# Mutating a nanobody against a STAS domain-containing protein

The surface to cover is a ridge of leucines and valines on two helices, edged by threonines, serines and charged residues, with glycine-rich loops alongside. It belongs to a STAS domain-containing protein from Streptomyces, and the binder is a nanobody that reaches it with all three CDRs. All structures here are models, and the direction of every binding change is likewise computed, with no measurement to confirm it.

Target: MTTSPDAEPHAASPSPGPRRTVRLALTGDLDHDTCGDLLRQVRLALREHEGAEELRLDCGELGAVDSMGLSTLLQIHREACRDGIGFRLDDIGPVLKRLLDLTGTYEHLHASQGPTTAADGQHP

Starting nanobody: QVQLQESGGGLVQAGGSLRLSCAASGNTSSIIIMGWYRQAPGKEREFVASISMFGYKIYADSVKGRFTISRDNAKNTVYLQMNSLKPEDTAVYYCAVVTSVSGRDDDLFDYWGQGTQVTVSS

Predicted starting complex, target first:
Amino acid sequence: MTTSPDAEPHAASPSPGPRRTVRLALTGDLDHDTCGDLLRQVRLALREHEGAEELRLDCGELGAVDSMGLSTLLQIHREACRDGIGFRLDDIGPVLKRLLDLTGTYEHLHASQGPTTAADGQHP
Amino acid sequence: QVQLQESGGGLVQAGGSLRLSCAASGNTSSIIIMGWYRQAPGKEREFVASISMFGYKIYADSVKGRFTISRDNAKNTVYLQMNSLKPEDTAVYYCAVVTSVSGRDDDLFDYWGQGTQVTVSS
């Protein structure tokens, strides 16, 4: 929270608007060689944008995804949900969409993610 | 590179059972999906069943309730238990895997076995 106090009646409220969204474009392959860098980049972006309500990964320029890549997307989703941050994959091509369907992960990754349900974050 | 070796095919009477195996070797840690397809003479290859790296299973409607796909966590091997076999199940059964995909319109399955014959007699 870094907003200055306001004196105006309709001046900016501390949370005046729509969700804060962090966007990252995925480029090139997502595999064992690149997945660590992506995870680091996401963690840094979320740290630098405190109060983010949604993370969107743009897949329009995404290359090949292997098992490490898929696991990394699931890890990112898990970390975002734990912190109450919504998660979306944007511009998914048809082959990746089918992979997510065939692995049973598409609905999981795109389930509505409001503020985290405290119960999931509270249980061991 | 992934290599696939099917086994367990054969001749069986209608109502019988067979268990197919597909052993993967090579870069097996990259496997996302292992699945089974079949092709009868004069017909197109058709999907039978698949299992993902997370254990999610999908079956074709024609085999649901009769076939069970599973995997051995230690051996990089997928199994297809086929019960209540019918003459219509006669086909060459192929193991196939997905190890990576792009967001473009590419084929999903990128490695295939040589196939194992299953023949179900009346």

Residues are numbered sequentially along each chain shown. In the target, L70 and L74 lie on one helix and V95, L99 and L102 on another; D66 and D91 sit in loops. Each mutant below is compared with the running best, which at first is the starting nanobody.

## I32->L, V101->I, L108->G

I32 is in CDR1, while V101 and L108 are in CDR3. What happens when the first two exchange one aliphatic side chain for another and the third becomes glycine?

Predicted binding is strongly reduced, and the running best stays. Before the change, I32 touches the target's D66, S67 and L99; V101 pairs backbone to backbone with V65 and covers V95 and L99; L108 lies against R98. The mutant has no reliable modelled placement. Glycine leaves nothing to cover R98, which may contribute, but the three mutations cannot be separated here.

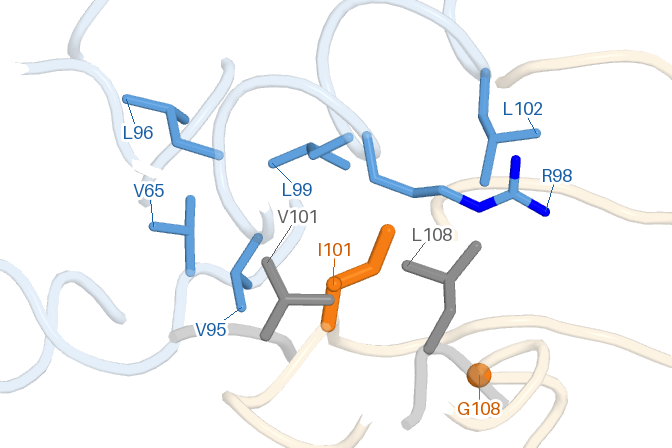
V101->I and L108->G near target residues V65, V95, R98 and L99, with the old side chains gray, the new ones orange and the target's residues blue. Only one of the repeated predictions is pictured each time, with dashes for its possible hydrogen bonds; the description keeps to bonds found in a majority of the models.

## Y56->H

Y56 is in CDR2. How does the complex respond when its large phenol ring gives way to the smaller, more polar ring of histidine?

Predicted affinity rises, and this mutant becomes the running best. Y56 touches the target's L102, T103 and G104; H56 keeps T103 and G104 but gives up L102. A plausible reason is that a compact polar ring suits the threonine better than a bulky one does.

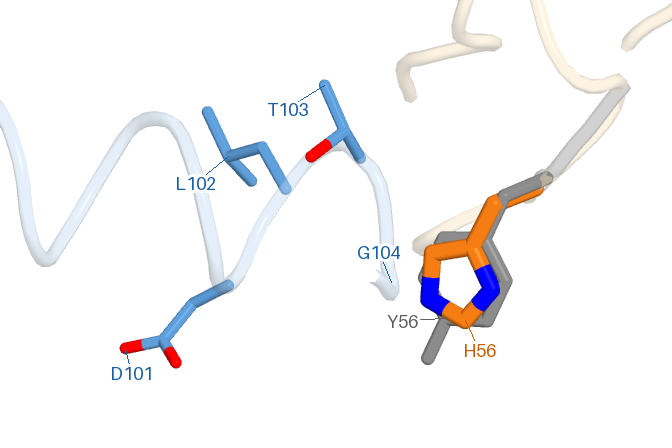
Y56->H beside target residues L102, T103 and G104.

## V101->G

What does the V101 side chain in CDR3 contribute, if glycine takes it away?

A great deal, by prediction: the mutation is expected to destabilize the complex severely, and it is not kept. V101 covers the target's V95 and L99 while its backbone bonds to V65. With glycine, no dependable pose is found. The likely reason is the loss of the hydrophobic side chain that sits against V95 and L99.

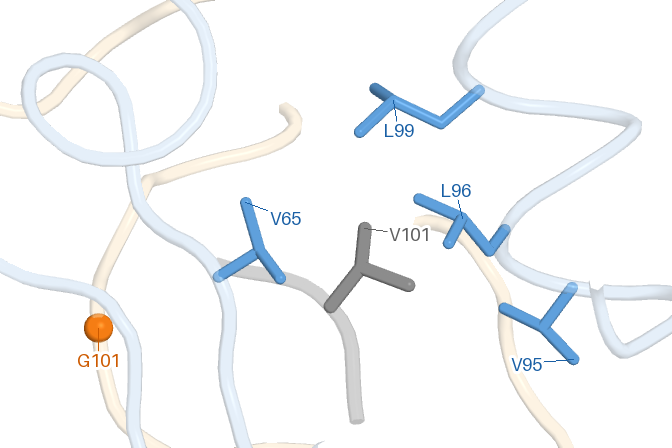
V101->G, laid onto the earlier design's pose, near target residues V65, V95 and L99.

## L108->Y

L108 is near the end of CDR3. Can a larger aromatic side chain with a hydroxyl do its job?

Predicted binding is reduced, so leucine stays. In the running best, L108 touches the target's R98, L99 and L102. Y108 holds R98 and L102 and reaches V95, but loses L99. Tyrosine's extra bulk may be hard to accommodate here.

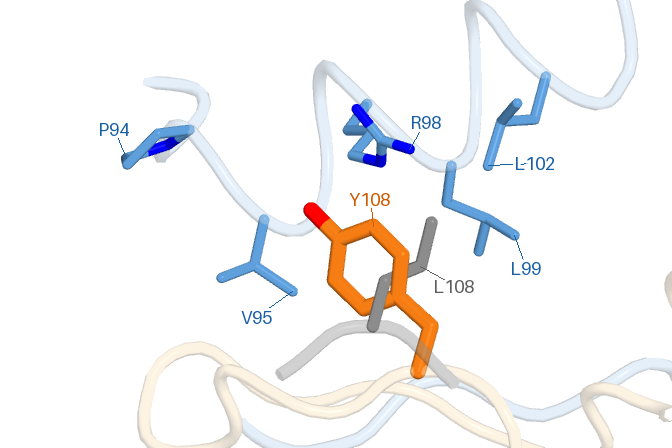
L108->Y near target residues V95, R98, L99 and L102.

## S52->L, F54->D, F109->L

Two of these mutations are in CDR2 and one is in CDR3. What follows when a small polar residue becomes greasy, an aromatic becomes acidic and another aromatic becomes aliphatic?

Predicted affinity falls sharply, and the running best is unchanged. The nanobody also settles in a different pose. S52 moves from T103 to L70 as leucine; F54, which covers L70, L74, T103 and T105, becomes an aspartate hydrogen-bonded to S71; F109 trades its contact with L102 for a slight touch on R98. Replacing a broad hydrophobic contact with a charge probably hurts, though no single mutation can be blamed.

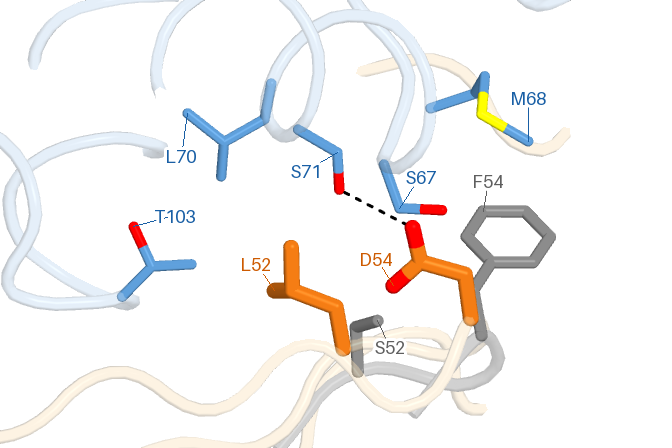
S52->L and F54->D near target residues L70, S71 and T103, with the old binder laid onto the new pose.

## M53->I

M53 is in CDR2. Does a branched, shorter hydrophobic side chain serve as well as methionine?

The mutation is predicted to destabilize the complex, and methionine is retained. M53 rests on the target's S67, whereas I53 keeps no lasting contact with the target. Isoleucine may simply be too short to reach.

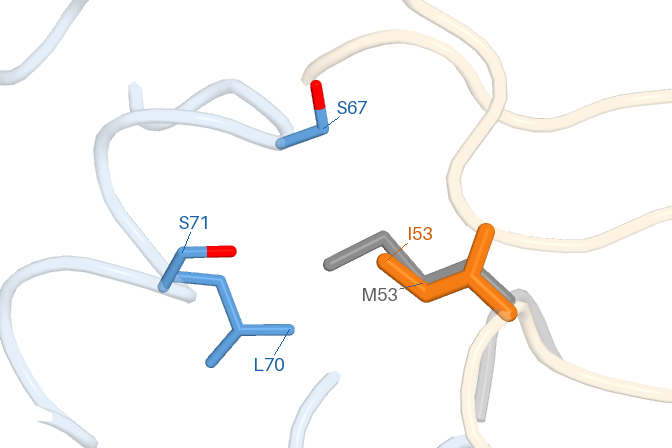
M53->I near target residues S67, L70 and S71.

## I33->M

Here the exchange runs the other way, with a CDR1 isoleucine becoming the longer, more flexible methionine. What does the added length do?

Predicted binding drops heavily, and I33 remains. I33 touches the target's L99, L102 and T103; M33 keeps only L102. Nearby, F54 loses T103, while the backbone of S30 gains a hydrogen bond to S67. Methionine may be too long for this position.

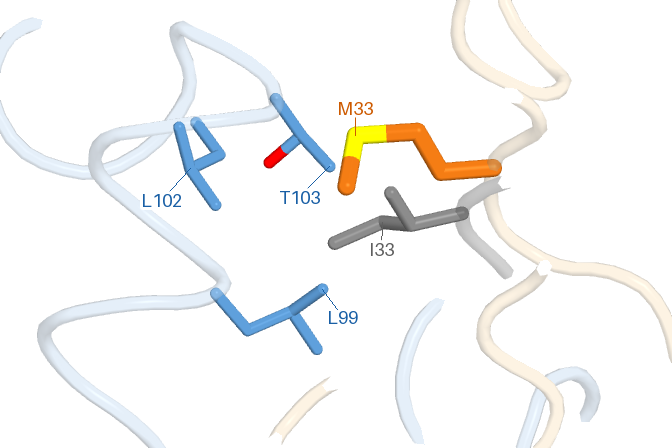
I33->M near target residues L99, L102 and T103.

## S102->I

S102 is a small polar residue in CDR3. What if it becomes a branched hydrophobic one?

Predicted affinity falls, and serine stays in the running best. Both S102 and I102 lie against the target's A64, so the contacts do not explain the loss.

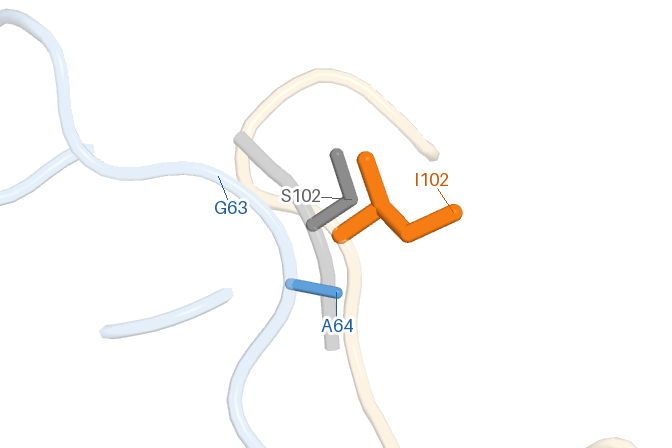
S102->I near target residues G63 and A64.

## S52->R

S52, in CDR2, is tried alone this time. Can its place take a long, positively charged side chain?

The complex is predicted to be strongly destabilized, and the mutation is dropped. S52 sits against the target's T103; for R52 the model offers no trustworthy placement. Arginine's size is a likely obstacle where a serine fits.

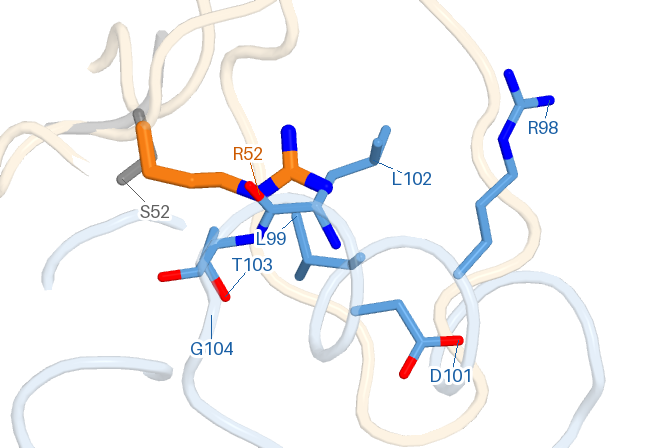
S52->R, laid onto the earlier design's pose, near target residues L102, T103 and G104.

## I32->L

This CDR1 mutation returns by itself, now alongside H56. How much does moving a branch point along the side chain matter?

Very much, by prediction: binding is strongly reduced, and isoleucine is kept. Yet L32 retains the target contacts of I32, with D66, S67 and L99, and adds L70. The contact list therefore gives no reason for the fall. On this background, I32->L is costly without any partner mutation.

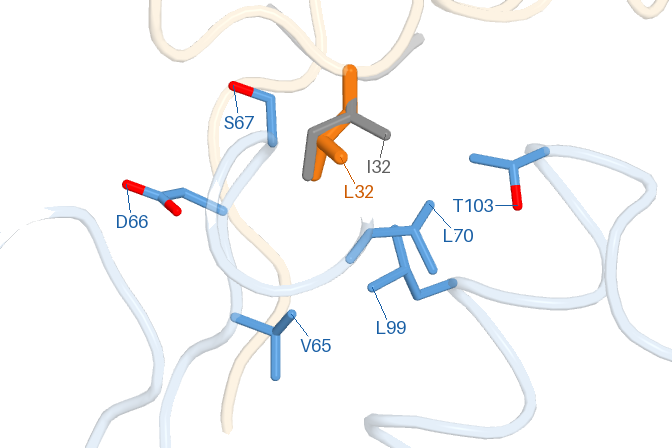
I32->L near target residues D66, S67, L70 and L99.

## L108->W

What does tryptophan, the largest aromatic, do at this CDR3 position?

Predicted binding is reduced, and L108 stays. W108 keeps all three target contacts of leucine, R98, L99 and L102, and adds V95. More contact does not bring a better prediction; as with tyrosine, excess bulk is a possible reason.

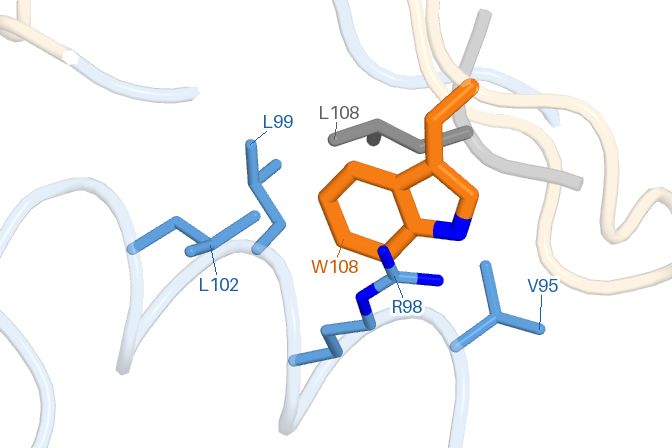
L108->W near target residues V95, R98, L99 and L102.

## G103->R

G103 is in CDR3 and has no side chain. What changes when a long, positively charged one appears there?

The mutation is predicted to stabilize the complex, and it joins the running best. G103 makes only slight contact with the target's G63. R103 forms a salt bridge with D91, its side chain hydrogen-bonds to the backbone of C59 and D91, and it lies against G60. The new attraction between opposite charges probably accounts for much of the gain.

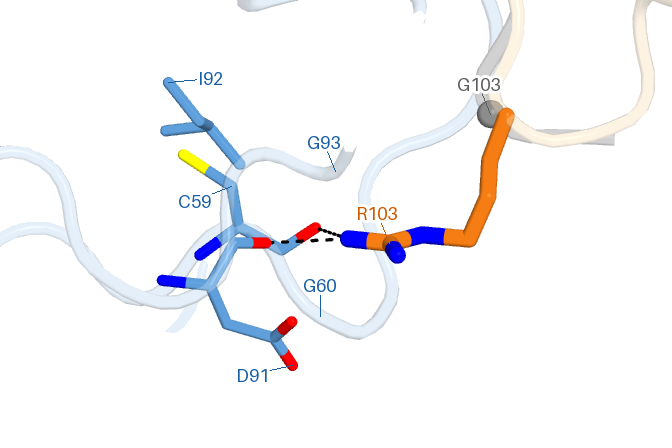
G103->R near target residues C59, G60 and D91.

## D105->S

D105 is also in CDR3. Does removing its negative charge matter?

Predicted binding is essentially unchanged, so the running best keeps D105. Aspartate and serine alike make only marginal contact with the target's V95, which fits the flat result.

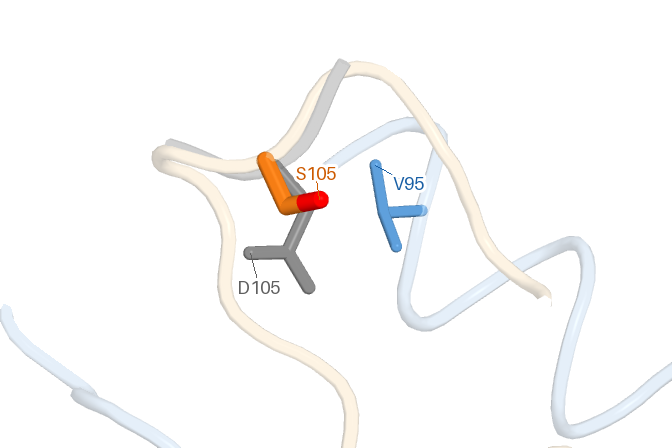
D105->S near target residue V95.

## I33->V, S100->V, D105->S

The serine at 105 now comes with two valines, one in CDR1 and one in CDR3. What does the combination do?

Predicted affinity rises, and all three mutations are carried forward. V33 keeps I33's contact with L102 but gives up L99 and T103. V100 holds S100's contact with D66 and adds A64, while S105 still only grazes V95. Greater hydrophobic cover at A64 may help. Since D105->S alone is neutral on the previous background, the valines are the likelier source, but their shares are unknown.

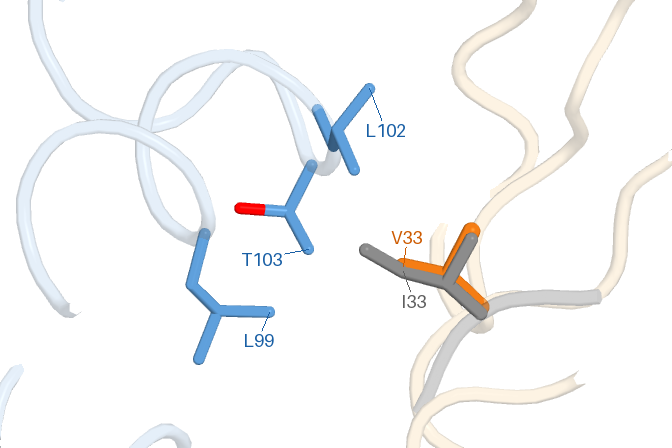
I33->V near target residues L99, L102 and T103.

## I32->N, M53->L, R103->V

One mutation falls in each CDR: a polar amide replaces isoleucine, leucine replaces methionine, and valine replaces arginine. How does the complex fare?

Predicted binding is greatly reduced, and the running best holds. N32 loses D66 but keeps S67 and L99. L53 touches S67, L70 and S71 only lightly. V103 loses the salt bridge to D91, the hydrogen bonds and the contact with G60, leaving faint contact with L62 and V95. V100 also loses D66. New backbone hydrogen bonds, from S29 to S67 and D106 to R98, do not make up for this. Losing the charge pair probably contributes, though the mutations are not isolated.

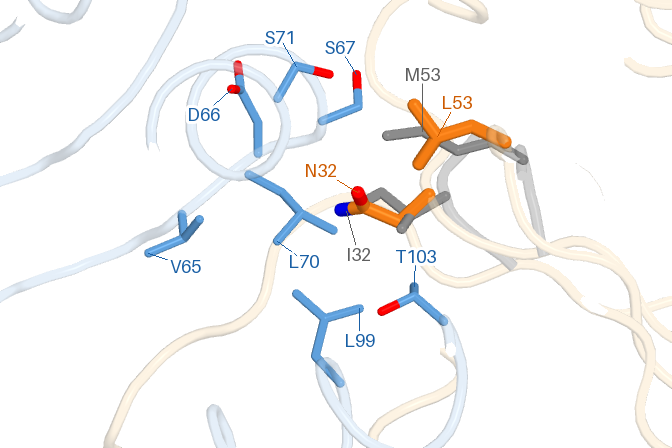
I32->N and M53->L near target residues D66, S67, L70 and L99.

## V33->D, V98->H, S105->N

What if a CDR1 valine becomes acidic while two CDR3 residues become histidine and asparagine?

The complex is predicted to be strongly destabilized, and none of the three is kept. V33 touches the target's L102, while V98 and S105 make only light contact with L99 and V95. The mutant has no reliable pose. A negative charge facing a leucine is a plausible problem, but the mutations come together.

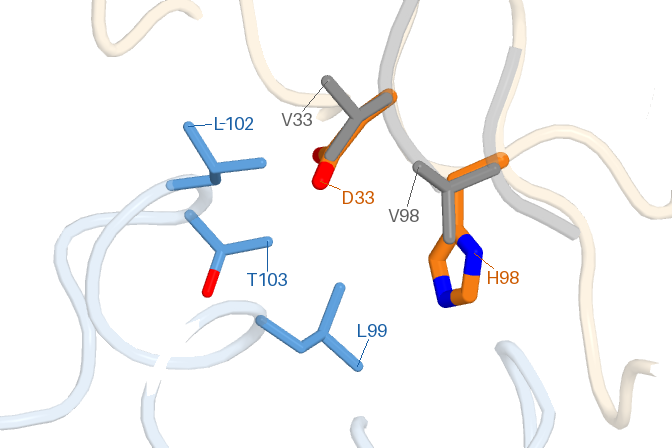
V33->D and V98->H, laid onto the earlier design's pose, near target residues L99, L102 and T103.

## M53->H

Can a polar ring stand in for methionine at this CDR2 position?

Predicted binding is about the same, and M53 remains in the running best. H53 touches S67 and L70 only lightly, where M53 sits more firmly on S67. V101 gains contact with L96, which may offset that weaker hold.

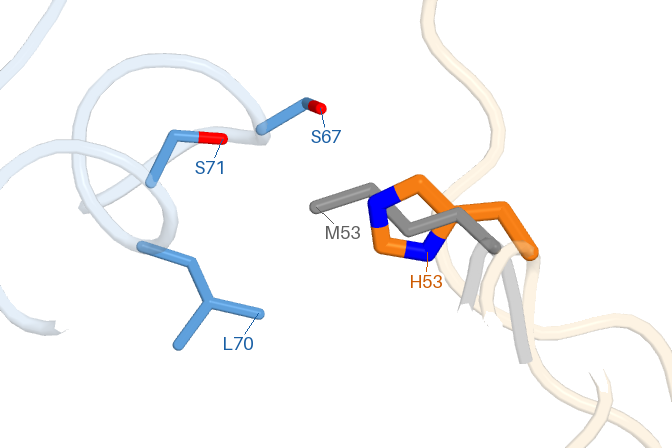
M53->H near target residues S67, L70 and S71.

## The best design

The overall best carries I33->V, Y56->H, S100->V, G103->R and D105->S. Its predicted binding is far better than that of the starting nanobody, and its modelled interface is confident.

Best nanobody: QVQLQESGGGLVQAGGSLRLSCAASGNTSSIIVMGWYRQAPGKEREFVASISMFGHKIYADSVKGRFTISRDNAKNTVYLQMNSLKPEDTAVYYCAVVTVVSRRSDDLFDYWGQGTQVTVSS

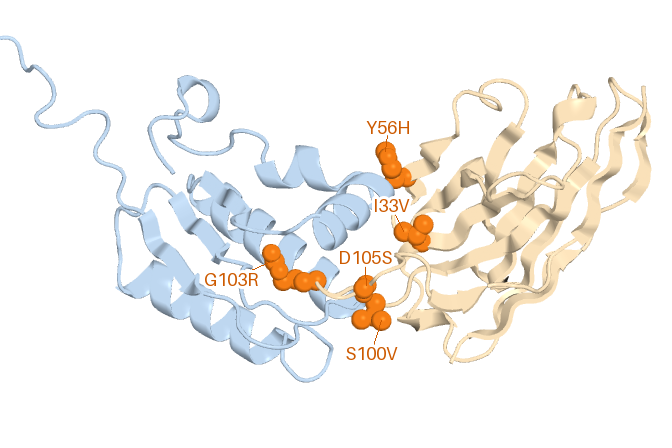
The whole final complex, with the target pale blue, the binder pale orange and the side chains that differ from the start shown as orange spheres.

## What this target wants from a binder

The predictions favor a hydrophobic core with compact side chains. V101 belongs against V95 and L99, and cutting it to glycine is costly. I32 is best left alone: even leucine is strongly unfavorable. Position 33 accepts valine within a successful combination but not the longer methionine. At 108, leucine over R98 and L102 is preferred to tyrosine or tryptophan.

In CDR2, F54 spans L70, L74, T103 and T105. Aspartate there appears only in a failed combination, so keeping the aromatic is sensible rather than proven. Small S52 suits T103, and arginine does not replace it. H56 is favored over tyrosine beside T103 and G104. At 53, methionine and histidine are predicted to be equivalent, while isoleucine is worse.

Along the loops, the clearest polar gain is an arginine at 103 to meet D91. Valine at 100, near A64 and D66, is promising but untested alone; S102 should stay small. Position 105 has little influence as aspartate or serine.

What to avoid is extra bulk where a compact side chain already fits, and the assumption that more contacts mean better binding: L32 and W108 both gain contacts and are still predicted to bind less well.